# Fitting a minibinder to an anti-sigma factor antagonist

We start with an 89-residue minibinder that lays two helices across a mostly helical face of its target, an anti-sigma factor antagonist from Saccharothrix.

The target: MTPTSGSRGPRAGFSCECRTGEGTTVITVSGEVDIVAADRIQDYLVRDGLGPDGIRLDLGGVTFMGVAGLAVLLHAADLCRDHGMDLTLVASPEVTRVVKLIDATSGLVDHLIPVGADPR

The starting design: MSEKEKELLIRALQDIAGKNLKIYKAVKKLIEKEPTEELKELAEQAKKDFIEFMKQILKLKGKKIEEVIKEEPKTPEEEEKFLEKVVKL

The binder's first helix runs past target Ala71, Leu74 and His75, while its second covers target Ile35, Val67 and Leu101. All structures and binding effects here are computed, not measured, and may be mistaken. Each round mutates the best binder so far, the parent sequence.

## Round 1

We change aspartate 49 to isoleucine. The aspartate touches target Ile35 and hydrogen-bonds to the backbone of target Ala68. With this mutation, predicted binding suffers badly. No reliable bound arrangement emerges, perhaps because a branched, greasy side chain fits poorly beside that backbone.

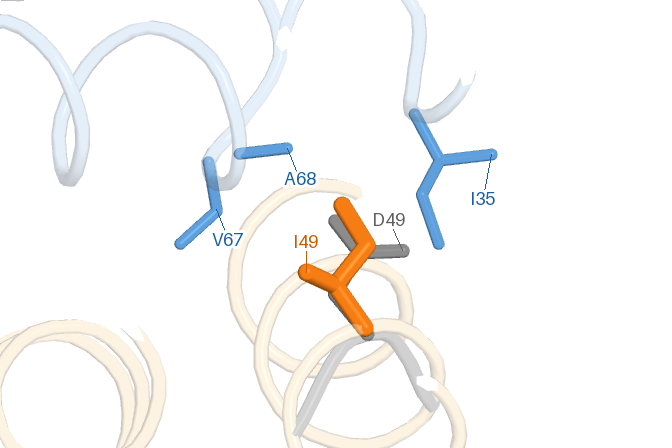
Aspartate 49 (gray) to isoleucine (orange), with target Ile35, Val67 and Ala68 in blue. Throughout, dashed lines are the polar contacts of just the one model drawn; the description keeps to bonds found in a majority of the models.

## Round 2

Next is alanine 12 to serine, where the alanine rests against target Val46. The computed verdict is favorable. The new hydroxyl hydrogen-bonds to target Gln42, probably adding a polar attachment with little extra bulk. We keep Ser12.

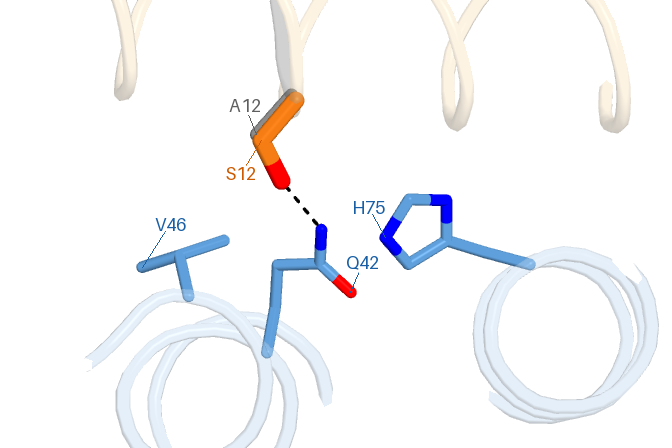
Alanine 12 to serine, with target Gln42, Val46 and His75.

## Round 3

We combine lysine 19 to alanine, leucine 30 to alanine and alanine 46 to glutamine. The lysine touches target Ala71 and Leu74 and salt-bridges Asp78, the leucine grazes target Leu101, and the alanine meets target Val67. This variant is expected to lose much of its affinity. The salt bridge and leucine contact vanish, and the glutamine may crowd Val67; any of these could be responsible.

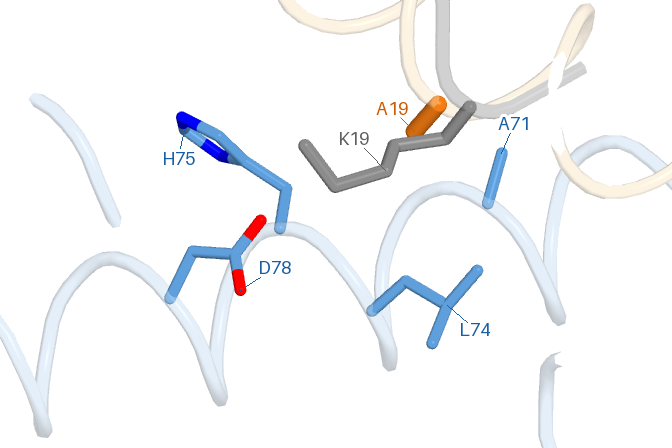
Lysine 19 to alanine, with target Ala71, Leu74 and Asp78.

## Round 4

Now take aspartate 15 to histidine and leucine 30 to lysine. The aspartate touches target His75 near Asp78; the leucine brushes target Leu101. Against the parent sequence, the pair raises predicted affinity. His15 hydrogen-bonds to Asp78, plausibly replacing charge repulsion with attraction, though neither mutation is tested alone. Lys30 still only brushes Leu101, and the first helix gains contact with target Ala104 and Thr105. Both mutations stay.

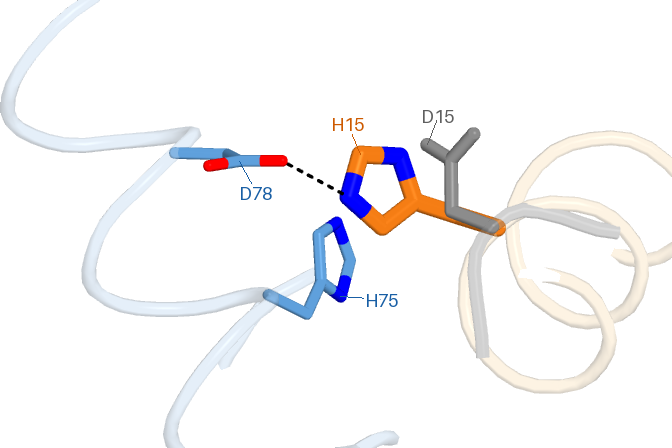
Aspartate 15 to histidine, with target His75 and Asp78.

## Round 5

We change glutamate 52 to serine, where the glutamate leans on target Ile35. Here, modelled binding is essentially unaffected. Serine hardly reaches Ile35, suggesting that this contact matters little. The parent sequence stands.

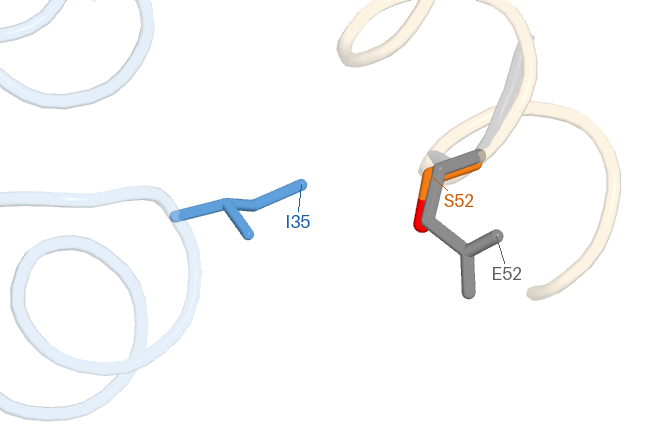
Glutamate 52 to serine, with target Ile35.

## Round 6

Consider glutamine 45 to tyrosine. The glutamine lies against target Gly66 and Val67, hydrogen-bonding to the latter's backbone. The prediction is strongly unfavorable. Tyrosine only skims Val67, and the first helix loses contact with target Ala104. The missing hydrogen bond is a likely cause.

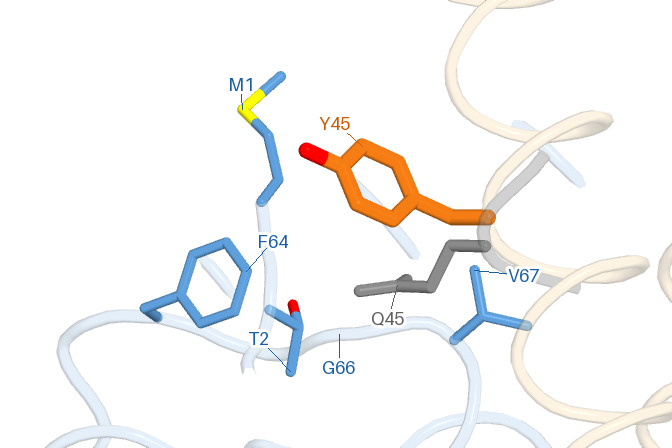
Glutamine 45 to tyrosine, with target Phe64, Gly66 and Val67.

## Round 7

What about glutamine 45 to phenylalanine, starting from those same contacts? This variant is predicted to lose affinity heavily. Again the hydrogen bond goes, along with the contacts to target Ala104. The site seems to prefer a flexible amide to a ring.

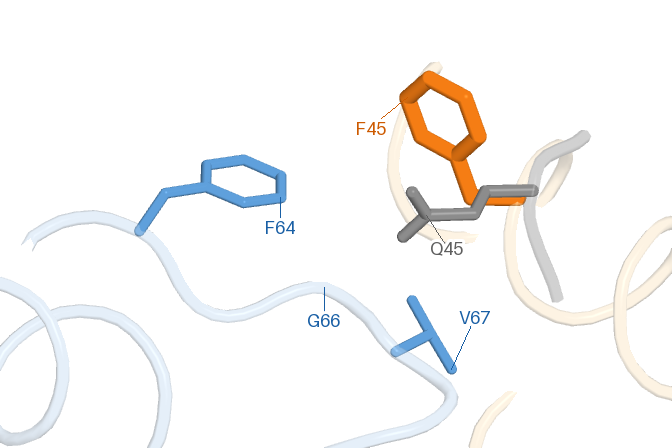
Glutamine 45 to phenylalanine, with target Phe64, Gly66 and Val67.

## Round 8

We try asparagine 20 to leucine, isoleucine 23 to leucine and glutamine 56 to tyrosine. The asparagine grazes target Val67, Ala68 and Ala71, and the glutamine grazes target Asp39. The isoleucine nestles among target Val67, Leu70, Ala71, Leu74, Ile102 and Thr105. Relative to the parent sequence, these mutations lower computed affinity. Leu20 packs more closely and Tyr56 reaches target Met1, but Leu23 gives up target Val67, Ile102 and Thr105. Its different branching may cost more than the others gain.

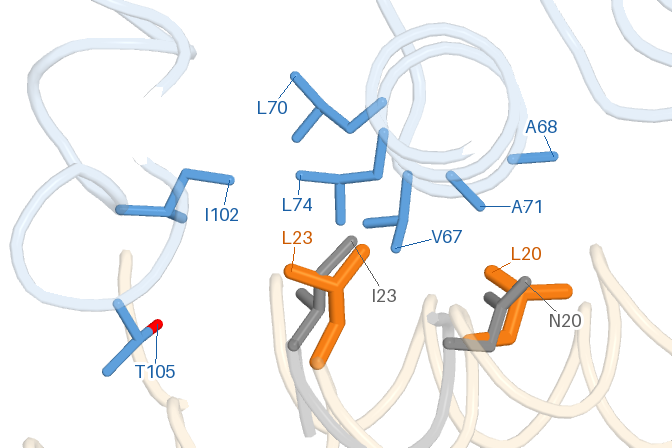
Isoleucine 23 and asparagine 20 to leucine, with target Val67, Ala71, Leu74 and Ile102.

## Round 9

Next comes phenylalanine 53 to tryptophan, where the phenylalanine touches target Ile35 and Ala68. With this mutation, predicted binding improves. The larger ring keeps both contacts and adds target Ala38, Asp39, Gln42 and Val72, apparently filling space between two target helices. Binder Ser12 and His15 now also hydrogen-bond to target His75. We carry Trp53 forward.

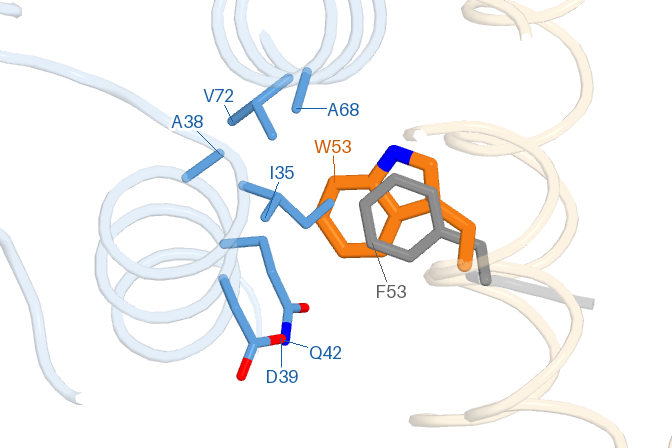
Phenylalanine 53 to tryptophan, with target Ile35, Ala38, Gln42 and Val72.

## Round 10

We combine isoleucine 16 to glutamine, lysine 19 to arginine and leucine 39 to phenylalanine. The isoleucine contacts target Gln42, Ala71, Val72 and His75, the lysine pairs with target Asp78, and the leucine meets target Leu101. The computed call is sharply unfavorable. The salt bridge and Leu101 contact survive, but Gln16 trades its packing for a hydrogen bond to Gln42. The binder shifts and loses its hydrogen bonds to His75, possibly for want of a hydrophobic anchor.

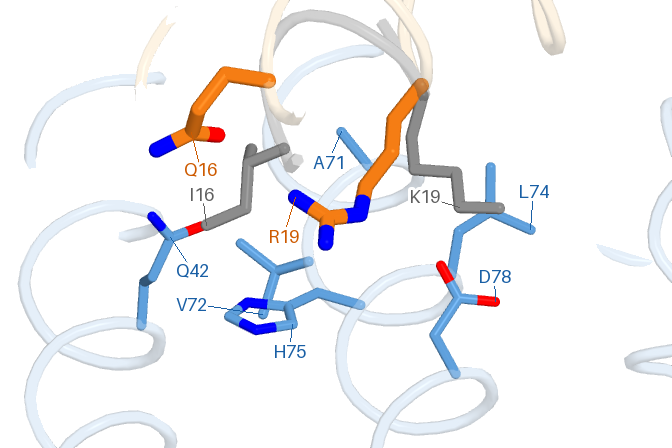
Lysine 19 to arginine and isoleucine 16 to glutamine, with target Gln42, His75 and Asp78.

## Round 11

Now take glutamate 38 to isoleucine, glutamate 52 to leucine and glutamine 56 to valine. In order, the originals salt-bridge target Arg97, touch target Ile35 and graze target Asp39. The variant is expected to lose a great deal of affinity. It has no dependable placement on the target, so contacts cannot explain the result, though removing the salt bridge is one suspect.

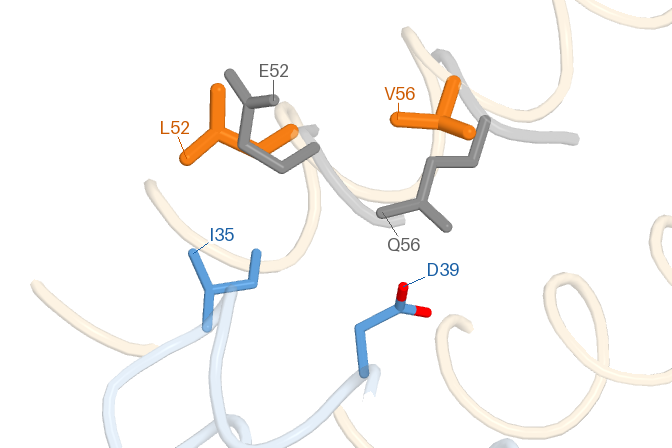
Glutamate 52 to leucine and glutamine 56 to valine, with target Ile35 and Asp39.

## Round 12

We change serine 12 to alanine and tryptophan 53 to phenylalanine. The serine hydrogen-bonds to target His75, and the tryptophan spans from target Ile35 to Val72. Compared with the parent sequence, this double reversal greatly lowers predicted affinity. Ala12 contacts target Gln42 and Val46 instead, while Phe53 reaches only target Ile35 and Ala68. That fits the earlier gains from each mutation alone.

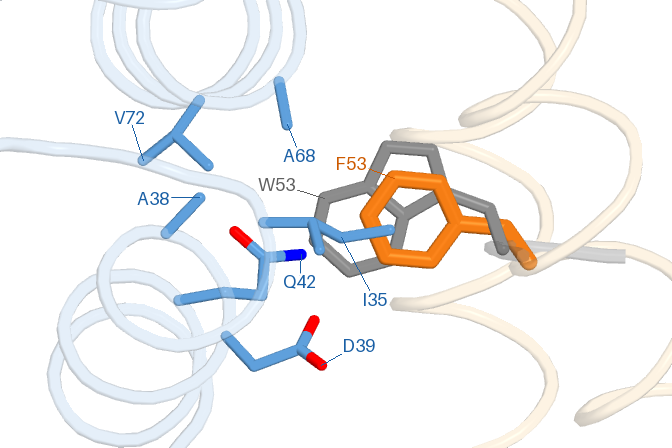
Tryptophan 53 to phenylalanine, with target Ile35, Gln42, Ala68 and Val72.

## Round 13

We try isoleucine 16 to histidine, asparagine 20 to phenylalanine and glutamine 56 to lysine. The isoleucine sits among target Gln42, Ala71, Val72 and His75, the asparagine touches target Ala71, and the glutamine brushes target Asp39. For this set, modelled binding suffers severely. Phe20 adds target Val67 and Ala68, but His16 retains only Gln42 and Lys56 finds no stable partner. Binder His15 also loses target Asp78. Poorer packing at position 16 may again contribute.

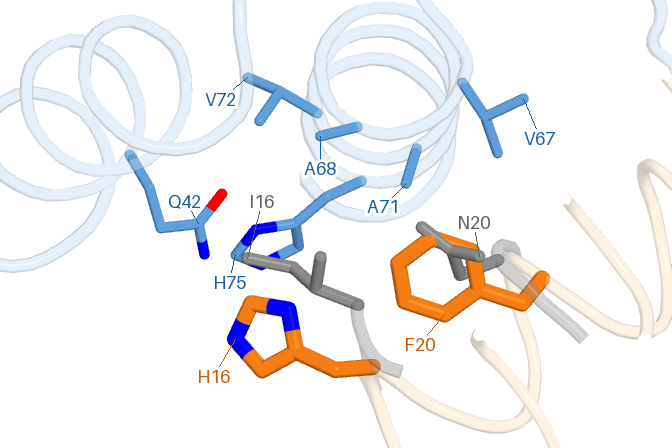
Isoleucine 16 to histidine and asparagine 20 to phenylalanine, with target Gln42, Val67, Ala71 and Val72.

## Round 14

Consider glutamine 45 to aspartate, tryptophan 53 to tyrosine and glutamine 56 to phenylalanine. The originals, respectively, bond to the backbone of target Val67, span target Ile35 and Val72, and graze target Asp39. The predicted verdict is heavily unfavorable. Asp45 touches Val67 without the hydrogen bond, Tyr53 scarcely reaches Ile35, and Phe56 makes no lasting contact. Two anchors probably weaken together.

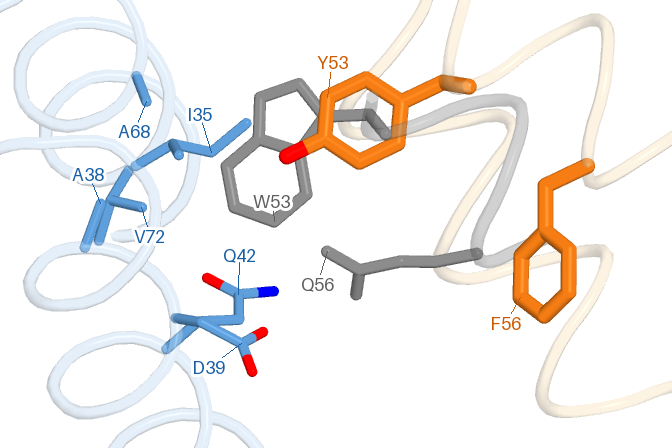
Tryptophan 53 to tyrosine and glutamine 56 to phenylalanine, with target Ile35, Asp39 and Val72.

## Round 15

We combine lysine 29 to glutamate, aspartate 49 to serine and methionine 54 to leucine. Only the aspartate steadily engages the target, touching its Ile35 and Ala68 and bonding to the latter's backbone. This variant is predicted to gain affinity. Ser49 touches Ala68 without that bond, binder Leu42 gains target Val67, and some other packing disappears. The contacts offer no clear explanation, but the bond appears dispensable. We keep all three mutations.

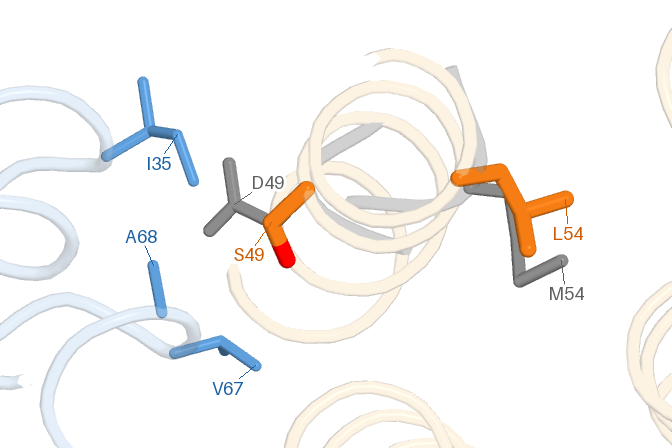
Aspartate 49 to serine and methionine 54 to leucine, with target Ile35, Val67 and Ala68.

## Round 16

We change leucine 39 to isoleucine and alanine 46 to isoleucine. The leucine now only skims target Leu101; the alanine rests on target Val67. Against the parent sequence, the pair sharply lowers computed affinity. Both isoleucines pack against those partners, yet the first helix loses target Ala104. Extra bulk at position 46 may wedge the binder away.

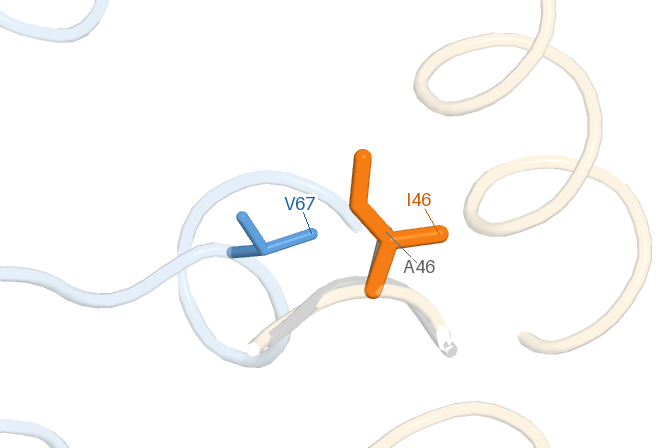
Alanine 46 to isoleucine, with target Val67.

## What this target wants

The best design, predicted to bind far better than the start, carries the mutations from rounds 2, 4, 9 and 15: Ser12, His15, Glu29, Lys30, Ser49, Trp53 and Leu54.

Its sequence: MSEKEKELLIRSLQHIAGKNLKIYKAVKEKIEKEPTEELKELAEQAKKSFIEWLKQILKLKGKKIEEVIKEEPKTPEEEEKFLEKVVKL

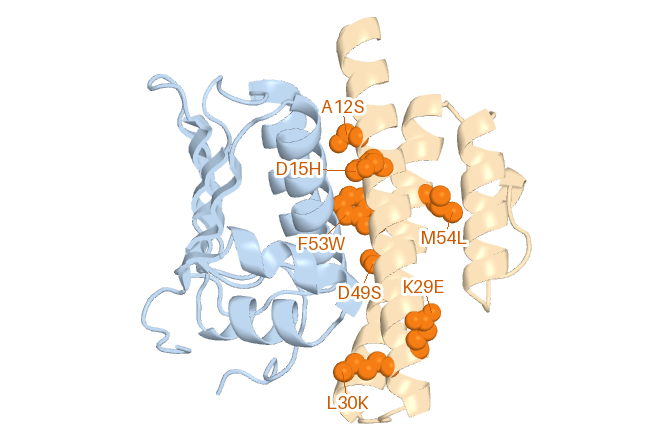
The final complex, with the target pale blue, the binder pale orange and the mutated side chains as orange spheres.

On the binder's first helix, the predictions favor a hydrophobic center with a polar edge. Ile16 and Ile23 cover the patch around target Ala71, while Ser12, His15 and Lys19 offer hydrogen bonds and positive charge to target His75 and Asp78.

On the second helix, they favor the broad ring of Trp53 between target helices and the amide of Gln45 against the backbone of target Val67. They also lean toward a small residue at 46, a compact polar one at 49, and Glu38 opposite target Arg97.

They discourage aromatic rings at 45 and isoleucine at 49. More tentatively, because those mutations come in groups, they argue against polar residues at 16, bulk at 46 and giving up either salt bridge.